The target is the lysozyme inhibitor LprI-like N-terminal domain-containing protein from Gammaproteobacteria.

Target sequence: MRFLFSLTALLIAFQTYSDELPTCMENAQTQLEINQCAGINLLTVRSKLENLLEKIKYAYKSASPEFLTKLDVSQKAWEKSLKADMEMKYPLEDKRLQYGSVYPMCASGFESRLVLARIEFLKEWLKGHEDGDVCSGSIMHSYSIQRDCSDIGK

Starting minibinder sequence: NQFEGMNAEEQIQEAYKMLLDRVEEILREAEAAGLEPDDPGVDAKVMAAWQDYKQMVREIEAAN

All structures and changes in binding described here come from computation, not measurement.

## Tyr16Lys

Tyr16, on the binder's first helix, rests against the target's Gln36. With lysine in its place, computed binding goes up, and this mutant becomes the parent, the design on which further substitutions are made.

Lys16 keeps the Gln36 contact and also reaches target Leu32, probably because its flexible hydrocarbon stem can lie along both. Other shifts may matter too: binder Trp50 gains a contact with target Cys37, while binder Asp38 loses its salt bridge to target Lys48.

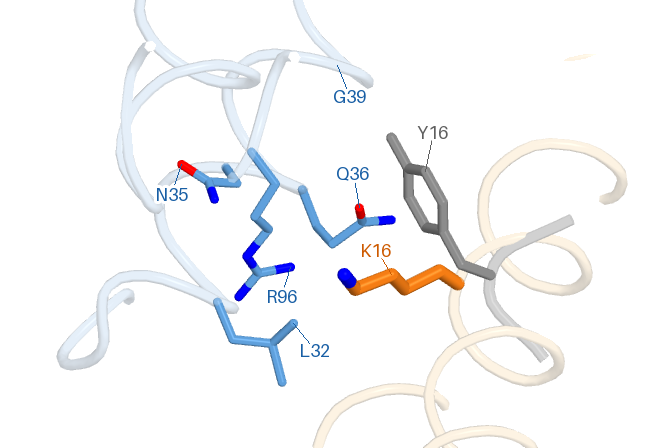
Tyr16Lys near target Leu32, Gln36 and Gly39, with the old side chain gray, the new one orange and target residues blue. Only one of the repeated predictions is pictured each time, with dashes for its possible hydrogen bonds; some don't hold up in repeat predictions, and the text doesn't count them.

## Glu24Met

Glu24, further along the first helix, lies against target Leu43. Methionine here is predicted to be severely damaging, and the parent is kept.

The mutant cannot be placed reliably on the target, so there are no new contacts to interpret. A hydrophobic neighbour is evidently not enough to justify a hydrophobic substitution.

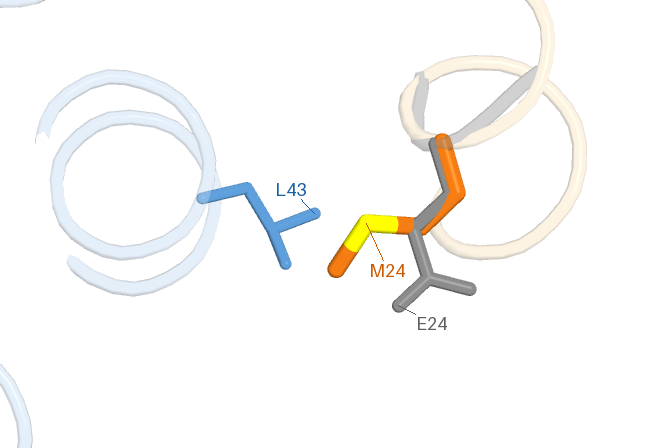
Glu24Met beside target Leu43, overlaid on the parent's pose.

## Val23Trp/Asp43Gln/Tyr53Gln

Binder Val23 sits against target Ile40 and Leu43. On the binder's second helix, Asp43 grazes target Thr23 and Tyr53 meets target Gln36. When all three change, the modelled interaction gets much weaker.

No dependable complex emerges. Tryptophan may be too large for the space valine fills, but its effect cannot be separated from those of the glutamines.

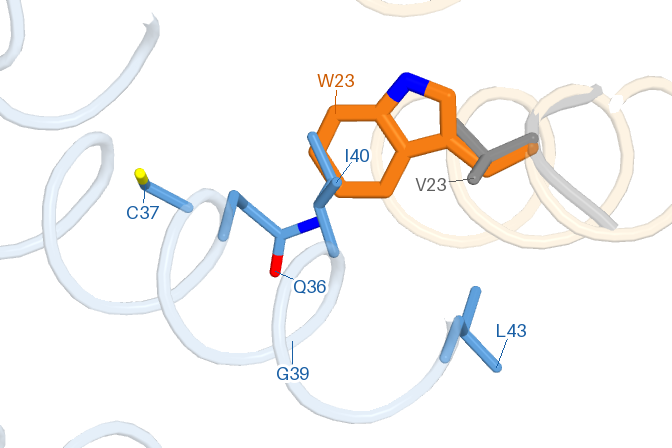
Val23Trp overlaid on the parent's pose, near target Gly39, Ile40 and Leu43.

## Asp43Thr

This mutant changes only binder Asp43, with its marginal contact to target Thr23. Computed binding drops sharply.

The binder's placement becomes uncertain, and the loss of so slight a contact does not explain so large an effect.

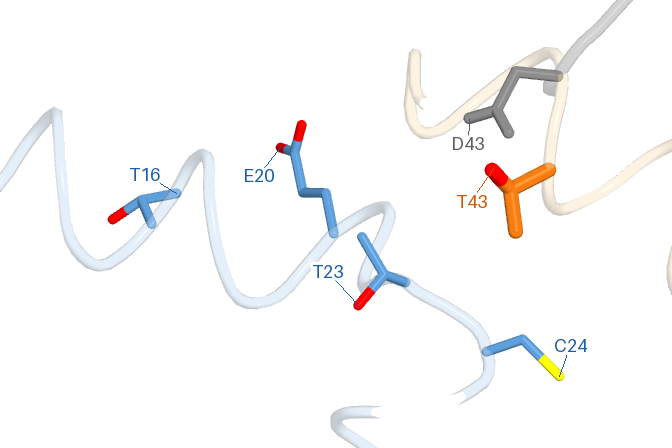
Asp43Thr with target Thr16, Glu20, Thr23 and Cys24.

## Trp50Tyr

Trp50, on the binder's second helix, nestles among target Cys24, Ala28, Glu33, Gln36, Cys37 and Ile40, and hydrogen-bonds to Asn27. Tyrosine makes the modelled interaction far weaker.

No convincing bound arrangement is found. Although tyrosine is aromatic and can donate a hydrogen bond, its single ring probably cannot reproduce the breadth and geometry of the indole.

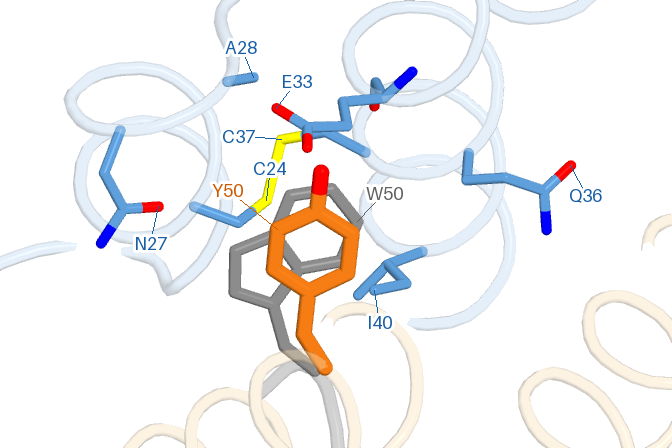
Trp50Tyr overlaid on the parent's pose, among target Cys24, Asn27, Gln36, Cys37 and Ile40.

## Glu31Lys

Glu31, late in the binder's first helix, only skims target Glu50, Asn51 and Glu54. Reversing its charge is predicted to be advantageous, and the mutant becomes the parent.

Lys31 forms salt bridges with both target glutamates, and binder Lys16 gains a hydrogen bond involving the backbone with target Gln36. The likely benefit is that an acidic patch no longer faces a like charge and now has an opposite one nearby.

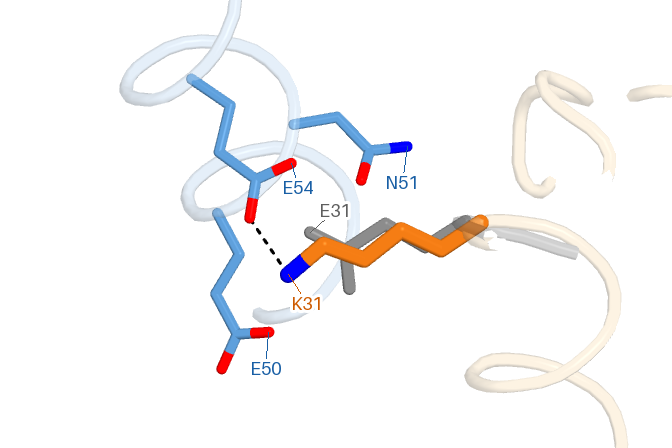
Glu31Lys opposite target Glu50, Asn51 and Glu54.

## Lys16Trp/Pro37Gln/Tyr53Gln

Binder Lys16 touches target Leu32 and Gln36, and binder Tyr53 also meets that glutamine. Pro37, in the loop between the binder's helices, leans on target Ser47 and Lys48. Computed binding goes down steeply for this combination.

Gln37 hydrogen-bonds to target Ser47 and Gln53 to target Gln36, but neither Trp16 nor the binder's Ile12 holds target Leu32. Lost nonpolar contact, or a loop loosened without proline, may outweigh the new hydrogen bonds.

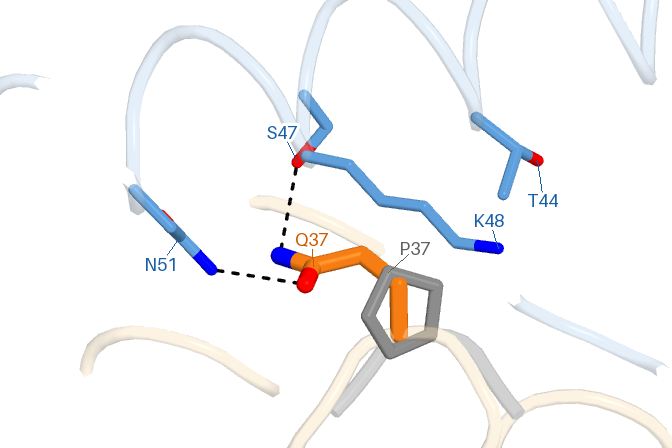
Pro37Gln near target Thr44, Ser47, Lys48 and Asn51, with the parent overlaid on the mutant's pose.

## Leu27Gln

Leu27, on the binder's first helix, covers target Leu43 and Ser47. Glutamine is predicted to be highly damaging.

The mutant has no well-defined position on the target. Glutamine is close to leucine in size, so the likelier problem is a polar amide pressed against the target's leucine.

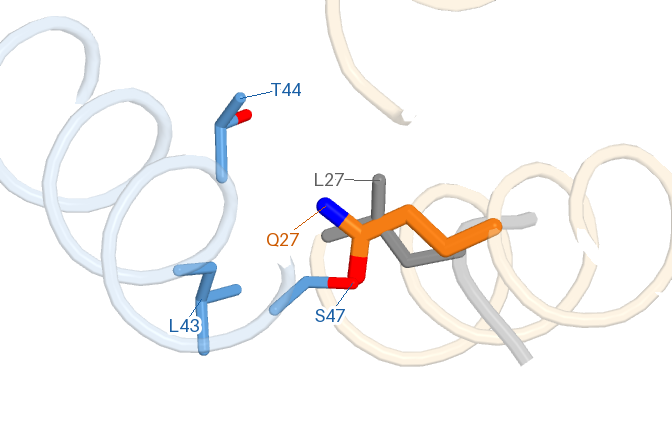
Leu27Gln with target Leu43, Thr44 and Ser47.

## Leu19Phe

Leu19, also on the first helix, contacts target Ile40. With phenylalanine, the modelled interaction gets much weaker.

The complex is too uncertain to show new contacts. Both side chains are hydrophobic, which points to shape: a rigid, flat ring may not fit where a branched chain does.

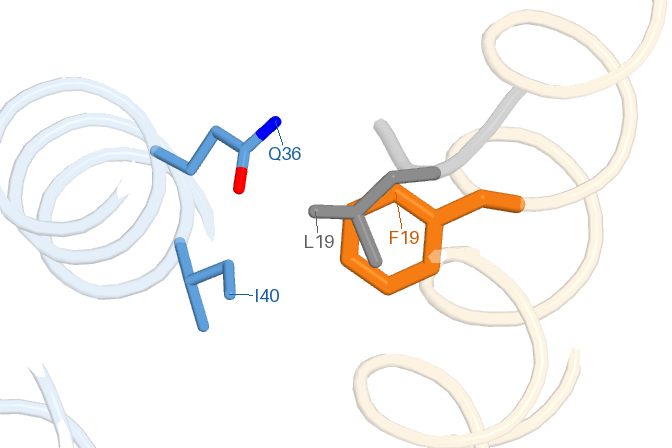
Leu19Phe beside target Gln36 and Ile40.

## Ile12Arg/Leu20Glu/Trp50Ser

On the binder, Ile12 touches target Leu32, Leu20 touches target Leu43, and Trp50 fills its site around target Cys24 and Ile40. Replacing them together sends computed binding far down.

Arg12 and Glu20 make only glancing contacts, and Ser50 makes none that persist. Binder Asp38 regains its salt bridge to target Lys48, but this apparently cannot make up for so much lost hydrophobic surface.

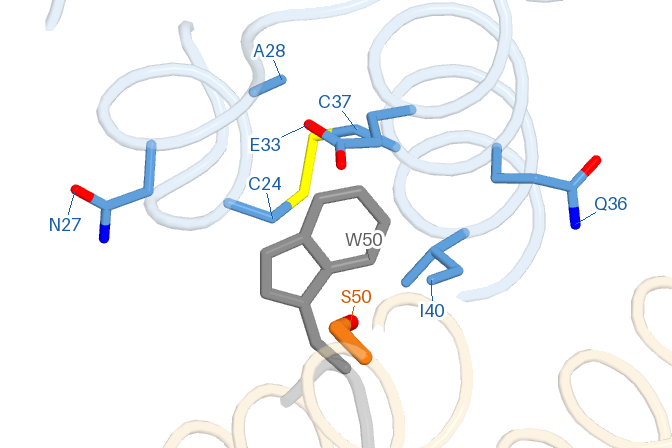
Trp50Ser among target Cys24, Asn27, Gln36, Cys37 and Ile40.

## Leu20Gln/Leu27Phe/Asp43Phe

Binder Leu20 and Leu27 both meet target Leu43, and in the current parent Asp43 hydrogen-bonds to target Thr23. The combination is predicted to be tolerated, with no clear change, so the parent stays.

Gln20 still lies on target Leu43, Phe27 adds target Thr44 to its contacts, and Phe43 rests on target Pro22 and Thr23. Binder Val23, however, loses target Ile40. The substitutions may each be neutral, or their gains and losses may cancel.

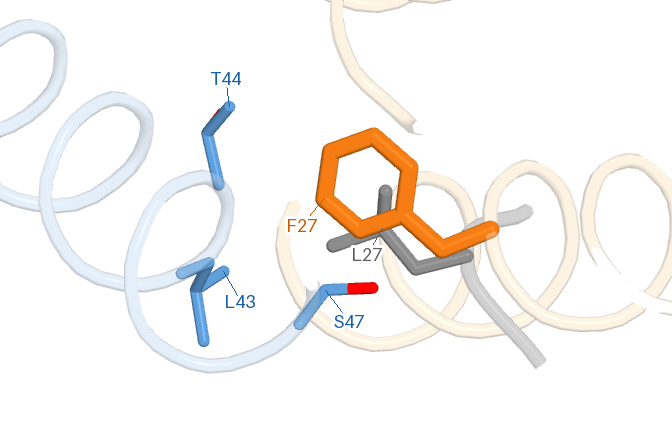
Leu27Phe with target Leu43, Thr44 and Ser47.

## Glu24Val

Binder Glu24, still against target Leu43, now becomes valine. The modelled interaction gets far weaker.

As with methionine, no trustworthy placement results. Two differently shaped nonpolar residues faring alike suggests that glutamate's charge or polarity matters, although its contacts do not show why.

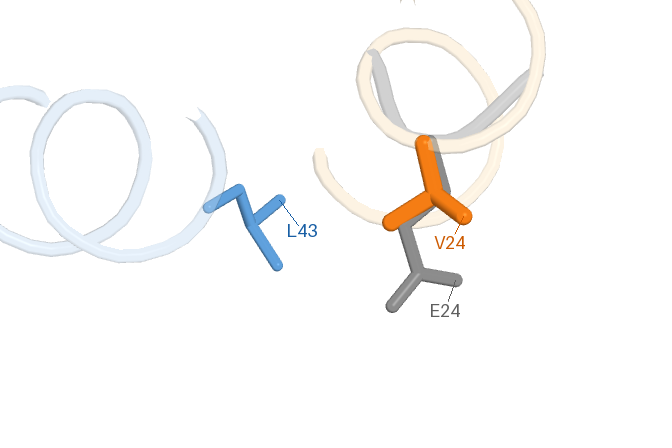
Glu24Val beside target Leu43, overlaid on the parent's pose.

## Asp43Arg

Here arginine replaces binder Asp43, the hydrogen-bond partner of target Thr23. Computed binding goes up, and the substitution is carried forward.

Arg43 gives up that bond and only brushes target Leu21, so the contacts do not account for the gain. A long, positive side chain may suit the surroundings of this target loop better than the short aspartate or threonine.

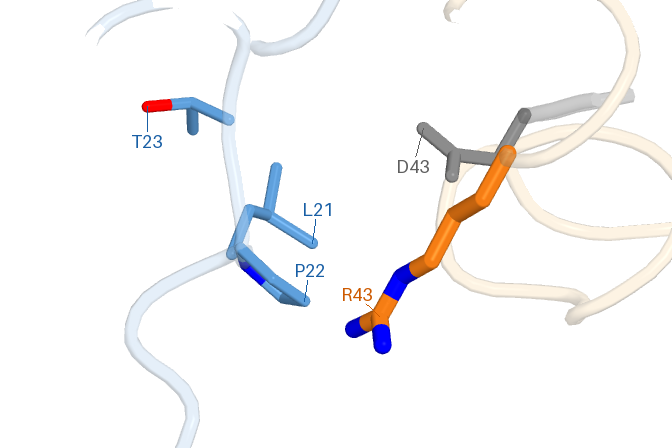
Asp43Arg near target Leu21, Pro22 and Thr23.

## Lys16Tyr

Binder Lys16, which spans target Leu32 and Gln36, reverts to the starting tyrosine. The modelled interaction gets weaker, and lysine stays.

Tyr16 lies against target Gln36 and hydrogen-bonds to its backbone, but misses Leu32. New polar contacts elsewhere, including a salt bridge from binder Lys54 to target Glu33, do not compensate. Together with the first mutant, this suggests that covering Leu32 is valuable.

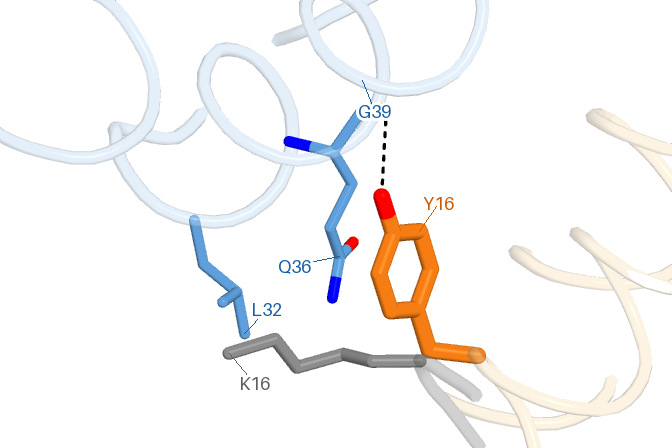
Lys16Tyr with target Leu32, Gln36 and Gly39.

## Ile12Met/Lys31Ala/Tyr53Trp

In the parent, Ile12 touches target Leu32, Lys31 pairs with target Glu50 and Glu54, and Tyr53 rests on target Gln36. The combination is predicted to be advantageous and becomes the new parent.

Met12 keeps the Leu32 contact, Trp53 spreads across target Leu32, Glu33 and Gln36, and binder Val57 now reaches Leu32 too. Ala31 loses the salt bridges but does not restore the original negative charge. Broader coverage around Leu32 plausibly supplies the gain, though no single substitution can be credited.

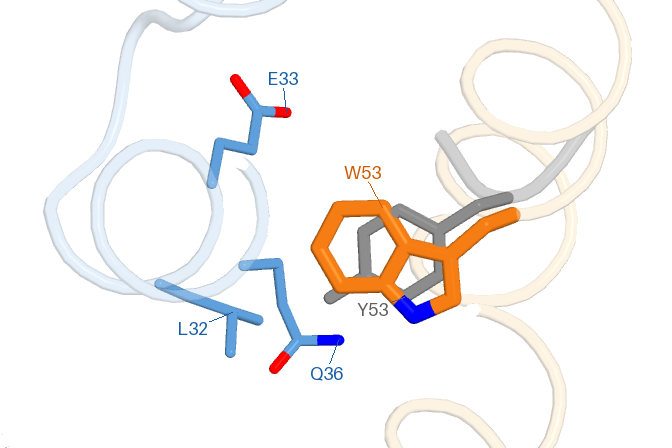
Tyr53Trp with target Leu32, Glu33 and Gln36.

## Trp50Lys

Binder Trp50 still sits among target Cys24, Cys37, Ile40 and their neighbours, hydrogen-bonded to Asn27. With lysine there, computed binding falls a long way.

The mutant finds no reliable binding position. A thin chain probably cannot fill the indole's space, and burying its charge would be costly.

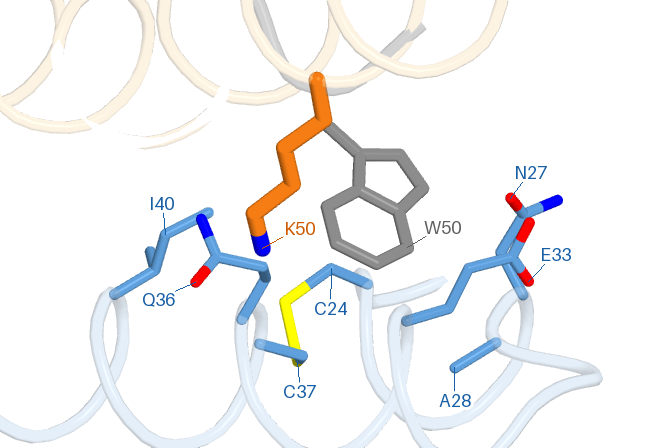
Trp50Lys overlaid on the parent's pose, among target Cys24, Asn27, Glu33, Cys37 and Ile40.

## Met12Trp/Arg43Trp/Trp50His

In this parent, Met12 contacts target Leu32, Arg43 hydrogen-bonds to the backbone of target Leu21, and Trp50 occupies its usual site. Changing all three is predicted to be very damaging.

Trp12 stays on target Leu32 and Trp43 reaches target Ile40, but His50 retains only target Cys24 and Ile40. Target Asn27 loses its hydrogen bonds to binder positions 50, 51 and 54. The smaller ring at 50 is the likeliest cause given the single substitutions there, though the other changes may contribute.

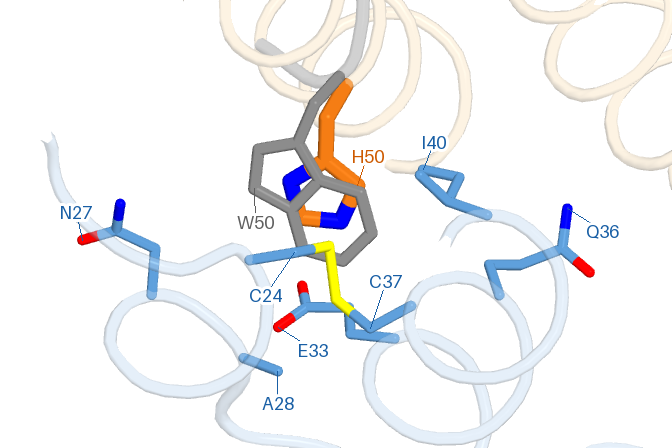
Trp50His among target Cys24, Asn27, Gln36, Cys37 and Ile40.

## What the target wants from a binder

The best design overall is Ile12Met/Tyr16Lys/Glu31Ala/Asp43Arg/Tyr53Trp relative to the start. Its predicted binding is far better than the starting design's, and its interface is modelled with confidence.

Final sequence: NQFEGMNAEEQMQEAKKMLLDRVEEILREAAAAGLEPDDPGVRAKVMAAWQDWKQMVREIEAAN

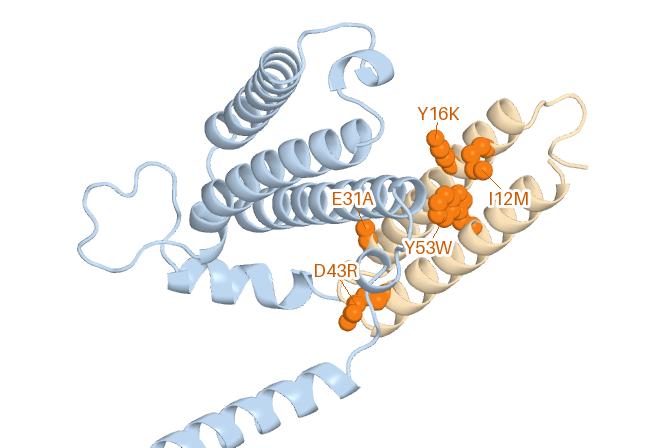
The final complex, with the target pale blue, the binder pale orange and side chains that differ from the start as orange spheres.

Above all, the predictions favor tryptophan at binder position 50, lodged among target Cys24, Ala28, Glu33, Gln36, Cys37 and Ile40 and hydrogen-bonded to Asn27. The binder's Met47, Gln51 and Lys54 gather around the same asparagine. Alongside, the binder's aliphatic Leu19, Leu20, Val23 and Leu27 cover target Ile40 and Leu43, and binder Glu24 is best left in place.

They also favor enclosing target Leu32 and Gln36, with lysine rather than tyrosine at binder position 16 and, as tested together, methionine at 12 and tryptophan at 53. At the edges of the interface, arginine is the best residue tried alone at binder position 43. Position 31 does better with lysine than glutamate opposite the target's acidic patch, although the best design manages with alanine.

On the binder, the predictions argue against smaller residues at 50, phenylalanine at 19, glutamine at 27, nonpolar residues at 24 and threonine at 43. They also discourage trading well-fitted nonpolar contact for extra hydrogen bonds or salt bridges, which appear in several mutants whose computed binding goes down.